# Editing an antibody against a Pseudomonas DUF2513 protein

The target is a DUF2513 domain-containing protein from Pseudomonas: MKRCLHFSAALLIYLEDTLDPLGADSYDLLNYFSDQLNAEEENEQALLQDRLSYHLAILEGAALIRGQTQEGDESLYYTLTWAGHDYLDAHRSDAPRSYAGLL

The starting antibody Fv, with VH and VL each numbered sequentially: VH: EVQLVESGGGVVQPGGSLRLSCVASGFKVGRININWVRQAPGKGLEWVAFVSYDDDQKYYAESVRGRFTISRDDSKNTVFLQMDSLRPEDTAIYYCAKEVLQLKPRGPVYFLNHWGQGTLVTVSS VL: QSALTQPASVSGSPGQSITISCTGTSSDIGLSRSISWYRQHPGEAPKAIIFDVNRRLSGISNRFSGSKFGNTASLTISGLQAEDEADYYCAAYRPKEPWLFGGGTKVTVL

This is the structural model for those sequences.
């Protein structure tokens, strides 16, 4: 799977906009992007899950985001790191104007 | 501390109704999928109903479809199971369970992380 | 609703290793990562012990391990202890009827 800069920017913007100090979990991300990409069918949901999983892994590997659990809760919550904020501030123009075709 | 507390169980006659509640603390139900799972006396676990985090998707076991209705009230951090047209085979301890999803590169991982202590429903004449 | 196949009971002596099998279809087990195991002590609610086939939840002893081969998932308890006496359930996740459980296995410590 190839890195998509538009999808990465959209994901980082979503995390920046998240008000919960714990960040966004997998269901928050799936809900948001399912709605934005109109991913209604099972095959579209599977593609979205693969795309999210890939970008979460590479963005975390680049230290732009951090996934954490809490004691007694195995949910993964993602937040932007300082580097993630810096990257987004420098690359905000990569954000898609339309989510069409990002699946 | 993550906690789920079920209530609303009791004894009813066949054809009767009960409404179960699952109250969450230490997390918000509006962020997760919630499942109801039941266990008849001396029997195994049987999945009953599911409501998605955004309330868009609700699924039911074939044995309860048309009789049970799952709902959520995120302002009260509560999930409900309305049980109508109850039958003796619905007699069980009913658990609510917090679903976790981890998005991993080789596919999504789902499991039921926390379970309430359950509430007993007895359907008998 | 079909169930995953587990043995009804398994027993062992303290210090032994035991294995509980969980057999299903290729779609439910063979091709799935969302295989999890739950322990239920008498009179208590189920507790998750293993997820993602072989990953232990926080606080679960490394005596518990999970594996999968073909359409069979397995839970192995090494160094069997009295507190391991419980009922054990496997579960598989599906898109529209999300949770399919095994019939359960009673573990007895002799």
């Amino acid at each position: 799977m190839k890195r998509c800069l538009h999808f990465s920017a959209a994901l980082l913007i979503y995390l920046e906009d998240t008000l919960d100090p714990l960040g966004a979990d997998s269901y928050d991300l799936l809900n948001y992007f399912s709605d934005q990409l109109n991913a209604e069918e099972e095959n579209e949901q599977a593609l979205l899950q693969d795309r999210l999983s890939y970008h979460l892994a590479i963005l975390e590997g680049a230290a732009l985001i951090r996934g954490q659990t809490q004691e007694g809760d195995e949910s993964l919550y993602y937040t932007l790191t300082w580097a993630g904020h810096d990257y987004l501030d420098a690359h905000r123009s990569d954000a898609p104007r339309s989510y069409a075709g990002l699946l | 501390e993550v906690q789920l507390v079920e209530s609303g169980g009791g004894v009813v006659q066949p054809g009767g109704s009960l409404r179960l509640s699952c109250v969450a603390s230490g997390f918000k139900v509006g962020r997760i999928n919630i499942n109801w799972v039941r266990q008849a006396p001396g029997k195994g676990l049987e999945w009953v109903a599911f409501v998605s985090y955004d309330d868009d998707q609700k699924y039911y076991a074939e044995s309860v479809r048309g009789r049970f209705t799952i709902s959520r009230d995120d302002s009260k951090n509560t999930v409900f199971l309305q049980m109508d047209s109850l039958r003796p085979e619905d007699t069980a301890i009913y658990y609510c369970a917090k679903e976790v999803l981890q998005l991993k590169p080789r596919g999504p991982v789902y499991f039921l992380n926390h379970w309430g202590q359950g509430t007993l429903v007895t359907v008998s004449s | 609703q079909s169930a995953l196949t587990q043995p009804a009971s398994v027993s062992g002596s303290p210090g032994q290793s035991i294995t509980i099998s969980c057999t299903g279809t290729s779609s439910d087990i063979g091709l799935s990562r969302s295989i999890s195991w739950y322990r239920q002590h008498p009179g208590e609610a189920p507790k998750a012990i293993i997820f993602d086939v072989n990953r232990r939840l926080s606080g679960i002893s490394n005596r518990f391990s999970g594996s999968k081969f073909g359409n069979t998932a397995s839970l192995t308890i090494s160094g069997l202890q009295a507190e391991d006496e419980a009922d054990y359930y496997c579960a598989a996740y599906r898109p529209k009827e999300p949770w399919l459980f095994g019939g359960g296995t009673k573990v007895t410590v002799l």

All structures and binding effects here are computed, and only experiments could confirm them.

## 1. What does VL serine 58 to isoleucine do?

This CDR-L2 serine hydrogen-bonds to target Glu74 through its side chain and backbone.

Result: The variant is predicted to bind worse than the starting design, which remains the reference. Isoleucine only grazes target Gln70 and Glu74, and VH Arg31 loses its salt bridge to target Asp20. A hydroxyl probably suits the glutamate better than a hydrocarbon does.

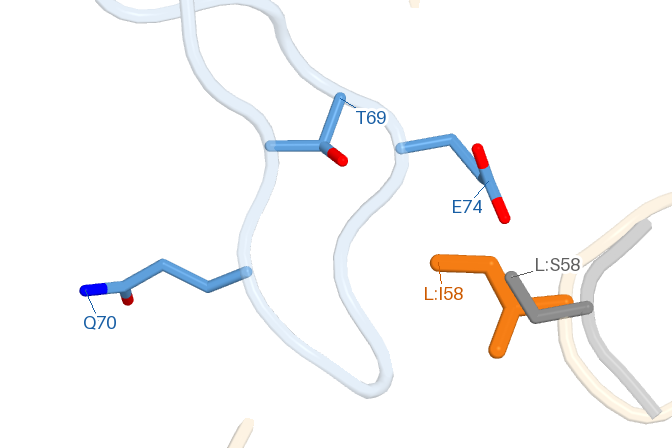
VL serine 58 (gray) to isoleucine (orange), with target Thr69, Gln70 and Glu74 (blue). In every panel, a dashed line is a polar contact in that particular model; a bond that most other predictions lack is treated as absent in the text.

## 2. What about VH tyrosine 53 to arginine with VH glutamate 99 to glutamine?

The CDR-H2 tyrosine rests against target Tyr27 and Asn31, while the CDR-H3 glutamate hydrogen-bonds to that same Tyr27.

Result: Predicted binding is essentially unchanged, and neither edit is kept. Arginine forms salt bridges with target Asp25 and Asp28, and glutamine preserves the hydrogen bond. Losses elsewhere may offset the gains.

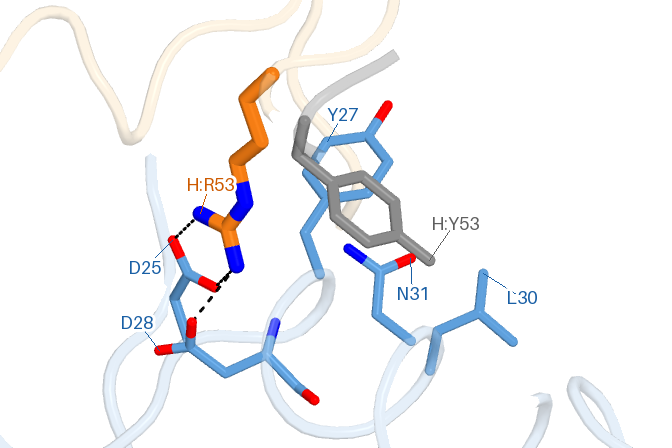
VH tyrosine 53 to arginine, beside target Asp25, Tyr27, Asp28 and Asn31.

## 3. How does VL proline 95 to phenylalanine fare?

This CDR-L3 proline scarcely reaches target Glu42.

Result: The edit is predicted to improve binding and joins the reference. Phenylalanine lies against target Glu41, Glu42 and Gln45. Even polar side chains contain stretches of carbon, and covering these probably explains the gain.

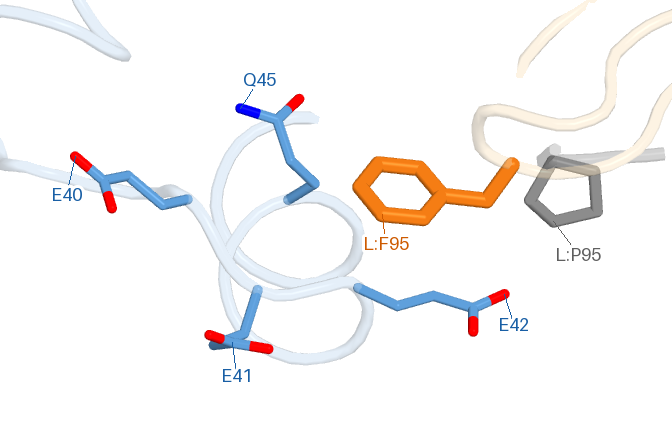
VL proline 95 to phenylalanine, near target Glu41, Glu42 and Gln45.

## 4. What follows from VH leucine 103 to proline?

This CDR-H3 leucine nestles among target Ser26, Gln49, Leu52 and Leu56, its backbone hydrogen-bonding to the serine.

Result: Proline is expected to hurt. The antibody shifts, and the new residue meets target Ser53, Leu56 and Tyr78. Its short, constrained ring probably fills the original site poorly.

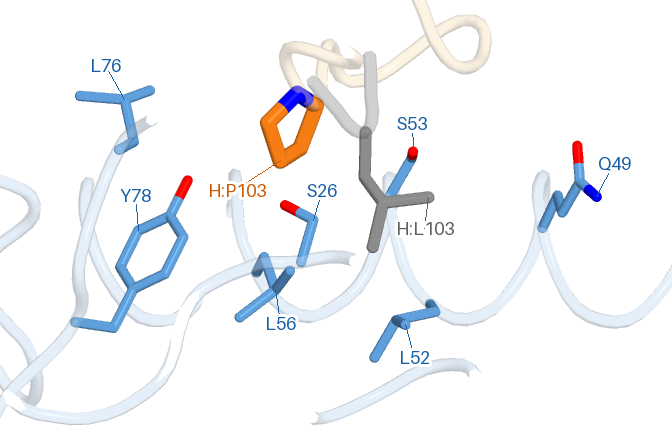
VH leucine 103 to proline, among target Ser26, Leu52, Ser53, Leu56 and Tyr78.

## 5. What happens with VL phenylalanine 95 to arginine?

The ring covers target Glu41, Glu42 and Gln45.

Result: This variant is predicted to bind more weakly. Arginine retains contact only with target Glu42 and forms no salt bridge. Despite its acidity, this patch seems to reward coverage over positive charge.

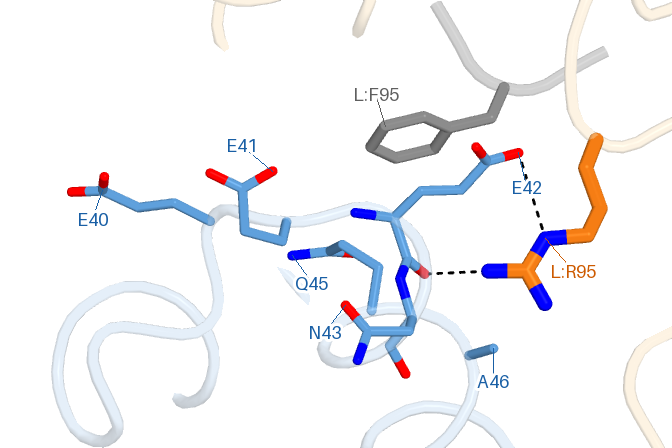
VL phenylalanine 95 to arginine, facing target Glu41, Glu42 and Gln45.

## 6. What does VH leucine 103 to phenylalanine do?

Leucine contacts target Ser26, Gln49, Leu52 and Leu56, with a backbone hydrogen bond to the serine.

Result: Predicted to bind more tightly, this variant becomes the reference. The ring keeps those neighbors and adds target Ser53, while VH Pro105 gains contact with target Ala57. The hydrogen bond disappears, suggesting that filling this partly hydrophobic site matters more.

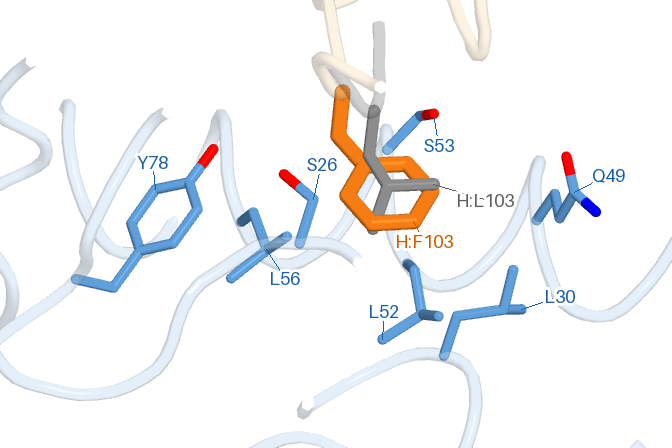
VH leucine 103 to phenylalanine, among target Ser26, Gln49, Leu52, Ser53 and Leu56.

## 7. How about VH tyrosine 110 to phenylalanine?

This CDR-H3 tyrosine hydrogen-bonds to target Gln49.

Result: Removing the hydroxyl is computed to be unfavorable. The remaining ring touches target Tyr27 and Gln49, which apparently does not make up for the lost bond.

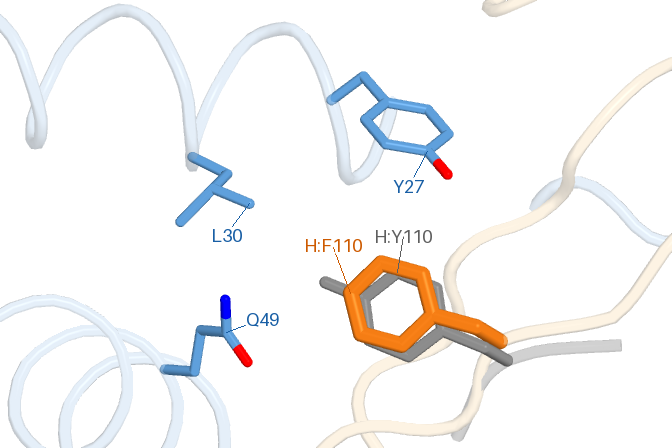
VH tyrosine 110 to phenylalanine, with target Tyr27, Leu30 and Gln49.

## 8. What comes of VH valine 100 to histidine?

This CDR-H3 valine leans on Glu74 in a target loop.

Result: The variant is predicted to bind far worse. Histidine hydrogen-bonds to the backbone of target Glu74 and touches Ser75, but VH Lys98 loses its salt bridge to target Asp73 and its hydrogen bond to target Ser75. The larger side chain probably disrupts this polar network.

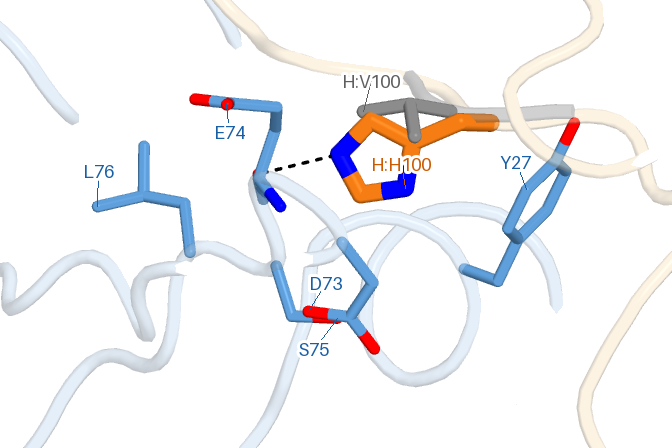
VH valine 100 to histidine, beside target Asp73, Glu74 and Ser75.

## 9. What about VH leucine 101 to phenylalanine with VL lysine 96 to tyrosine?

The CDR-H3 leucine fits against target Ser26, Tyr27 and Leu30, its backbone hydrogen-bonding to the serine. The CDR-L3 lysine just brushes target Glu40.

Result: Together, the edits are predicted to impair binding severely. No reliable bound structure emerges. The leucine's site may be too tight for a ring, though either edit could be responsible.

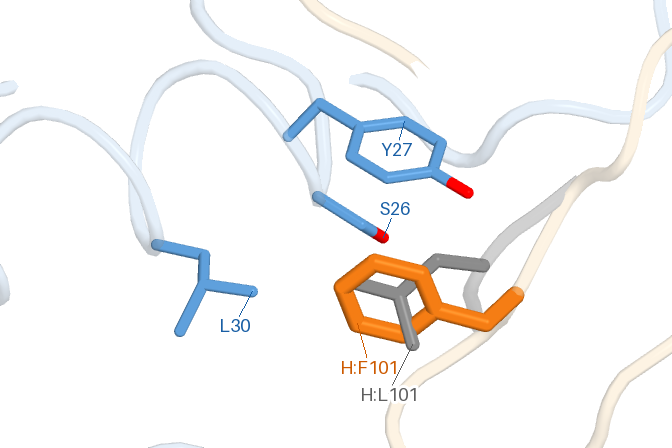
VH leucine 101 to phenylalanine, with target Ser26, Tyr27 and Leu30.

## 10. How does VH glycine 26 to phenylalanine fare?

This CDR-H1 glycine makes marginal contact with target Gln70.

Result: Computed binding stays about level, so the reference stands. The ring only skims target Glu71 and probably sits too far out to contribute.

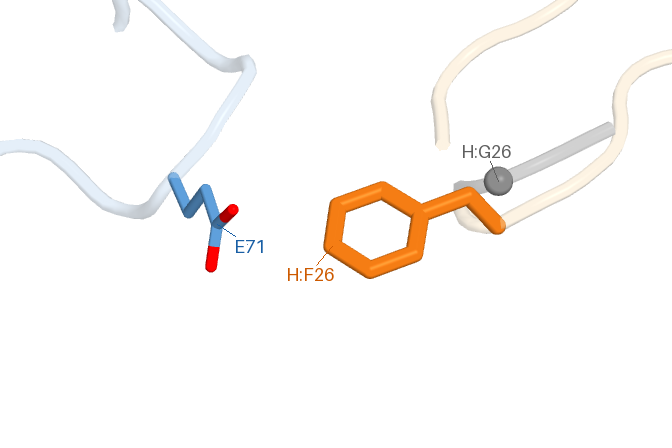
VH glycine 26 to phenylalanine, near target Glu71.

## 11. What does VH glycine 107 to glutamine do?

This CDR-H3 glycine lightly touches target Asp50 and Ser53.

Result: The edit is expected to hurt greatly. Glutamine's own contacts are equally faint and do not explain the drop. However, VH Phe103 loses target Gln49 and VH Pro105 loses target Ala57, so the loop may need a backbone shape that glycine permits.

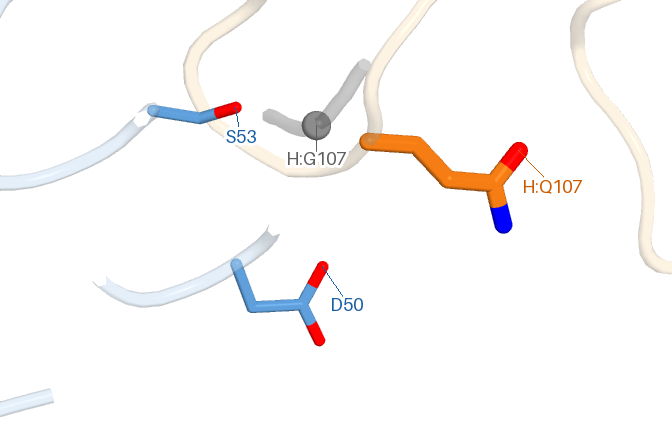
VH glycine 107 to glutamine, opposite target Asp50 and Ser53.

## 12. What about VH glutamate 99 to leucine with VL phenylalanine 95 to asparagine?

The glutamate hydrogen-bonds to target Tyr27, and the phenylalanine spans target Glu41, Glu42 and Gln45.

Result: This pair is computed to be strongly unfavorable. Leucine touches target Tyr27 without the bond, while asparagine trades the ring's broad contact for a hydrogen bond to target Gln45. Either loss may matter, and new bonds from VH Gln57 to target Tyr27 and Asn31 apparently cannot compensate.

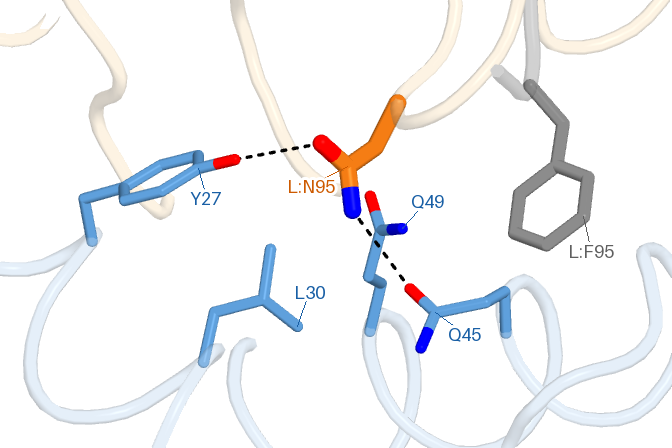
VL phenylalanine 95 to asparagine, with the old binder overlaid on the new pose, near target Gln45 and Gln49.

## 13. What happens with VH aspartate 54 to asparagine?

This CDR-H2 aspartate hydrogen-bonds to target Asn31.

Result: The edit is predicted to be roughly neutral and is not kept. Asparagine gives up the bond and merely grazes target Asp35, suggesting that this bond contributes little.

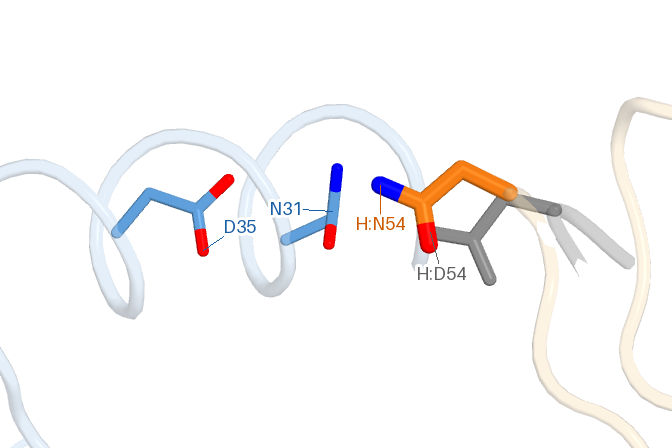
VH aspartate 54 to asparagine, beside target Asn31 and Asp35.

## 14. How do VH leucine 101 to tyrosine and VH phenylalanine 111 to leucine fare?

Within CDR-H3, the leucine meets target Ser26, Tyr27 and Leu30, and the phenylalanine rests on target Glu74.

Result: The variant is predicted to bind much more weakly, and its placement on the target is uncertain. Crowding at VH position 101 is again plausible, but so is a cost from removing the other ring.

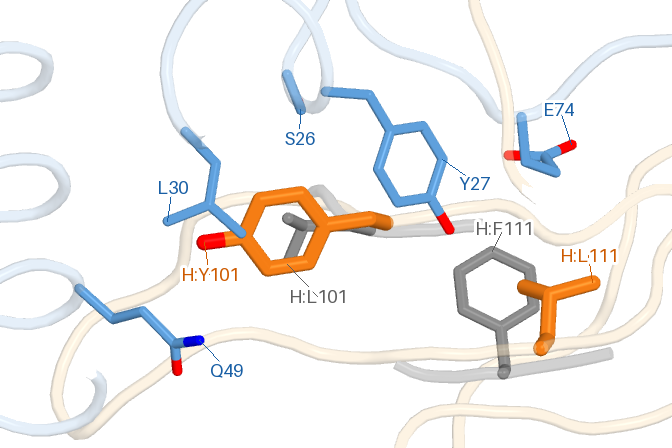
VH leucine 101 to tyrosine and VH phenylalanine 111 to leucine, with target Ser26, Tyr27, Leu30 and Glu74.

## 15. What comes of VH leucine 101 to arginine with VH asparagine 113 to serine?

The leucine sits against target Ser26, Tyr27 and Leu30. The asparagine, also in CDR-H3, hydrogen-bonds to target Asp73 and Glu74.

Result: The combination is expected to hurt badly, and its contacts cannot be modelled with confidence. A long, charged arginine may suit the leucine's site poorly, although the serine's share is unknown.

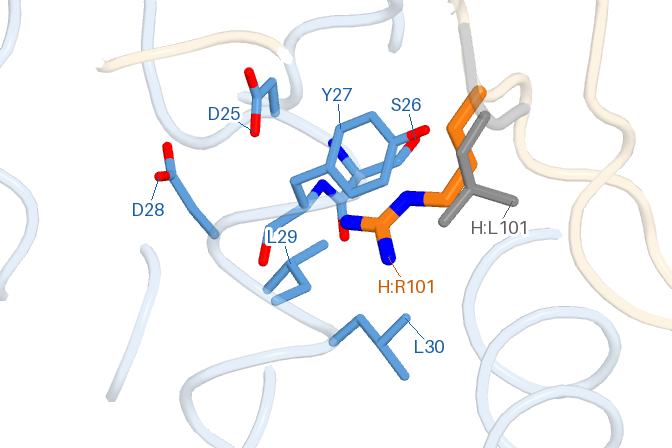
VH leucine 101 to arginine, overlaid on the reference pose, near target Ser26, Tyr27 and Leu30.

## 16. What about VH tyrosine 53 to arginine with VH lysine 104 to leucine?

The tyrosine now contacts target Tyr27 and hydrogen-bonds to target Asp28 and Asn31. The CDR-H3 lysine hardly reaches target Ser53.

Result: This variant is predicted to bind better, and both edits enter the reference. Arginine forms salt bridges with target Asp25 and Asp28, while leucine only brushes target Ser53. Charge pairing is a plausible reason, but the same arginine brought no net gain in variant 2, with a different partner and reference. Neither edit can take sole credit.

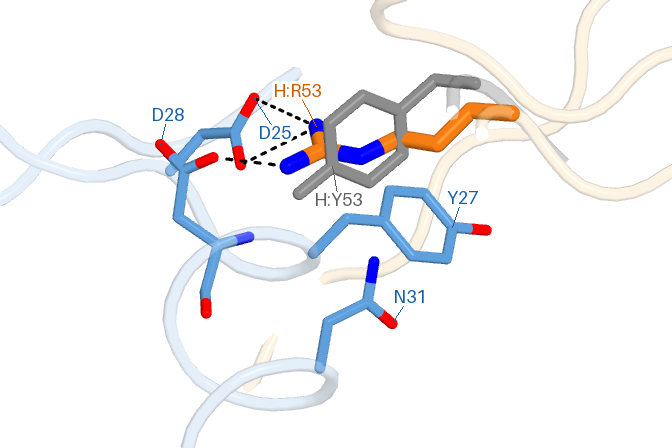
VH tyrosine 53 to arginine, facing target Asp25, Tyr27, Asp28 and Asn31.

## 17. What does VH glutamate 99 to tryptophan do?

The glutamate hydrogen-bonds to target Tyr27.

Result: Tryptophan is predicted to impair binding sharply. It lies against target Tyr27 without that bond, and VH Arg31 loses its salt bridges to target Asp25 and Asp28. Both the missing bond and the added bulk probably contribute.

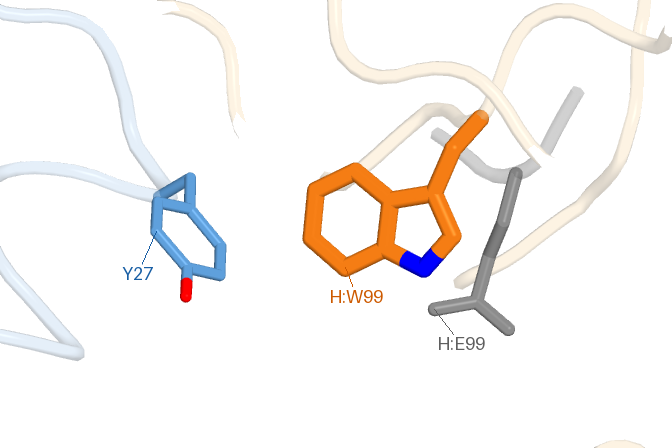
VH glutamate 99 to tryptophan, beside target Tyr27.

## What does this target want from a binder?

The best design is variant 16, predicted to bind far better than the start, with a confidently modelled interface. It carries VL proline 95 to phenylalanine, VH leucine 103 to phenylalanine, VH tyrosine 53 to arginine and VH lysine 104 to leucine.

Its sequence: VH: EVQLVESGGGVVQPGGSLRLSCVASGFKVGRININWVRQAPGKGLEWVAFVSRDDDQKYYAESVRGRFTISRDDSKNTVFLQMDSLRPEDTAIYYCAKEVLQFLPRGPVYFLNHWGQGTLVTVSS VL: QSALTQPASVSGSPGQSITISCTGTSSDIGLSRSISWYRQHPGEAPKAIIFDVNRRLSGISNRFSGSKFGNTASLTISGLQAEDEADYYCAAYRFKEPWLFGGGTKVTVL

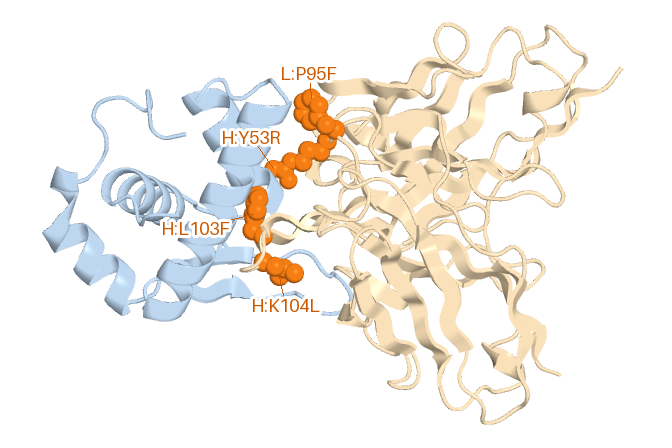
The final complex, with the target pale blue, the binder pale orange and the edited side chains as orange spheres.

The predictions favor aromatic rings where there is surface to cover: VH Phe103 against the target helix bearing Leu52 and Leu56, and VL Phe95 across target Glu41, Glu42 and Gln45.

They also favor matched polar partners. VH Glu99 and VH Tyr110 hydrogen-bond to target Tyr27 and Gln49, respectively. Positive VH Arg31 and VH Arg53 meet target Asp25 and Asp28, while VH Lys98 pairs with target Asp73.

Elsewhere in CDR-H3, the predictions favor compact VH Val100, flexible VH Gly107 and probably aliphatic VH Leu101, though that leucine was never edited alone. They argue against enlarging these residues, placing proline at VH 103 or arginine at VL 95, and putting hydrophobic replacements at VH 99, VH 110 or VL 58.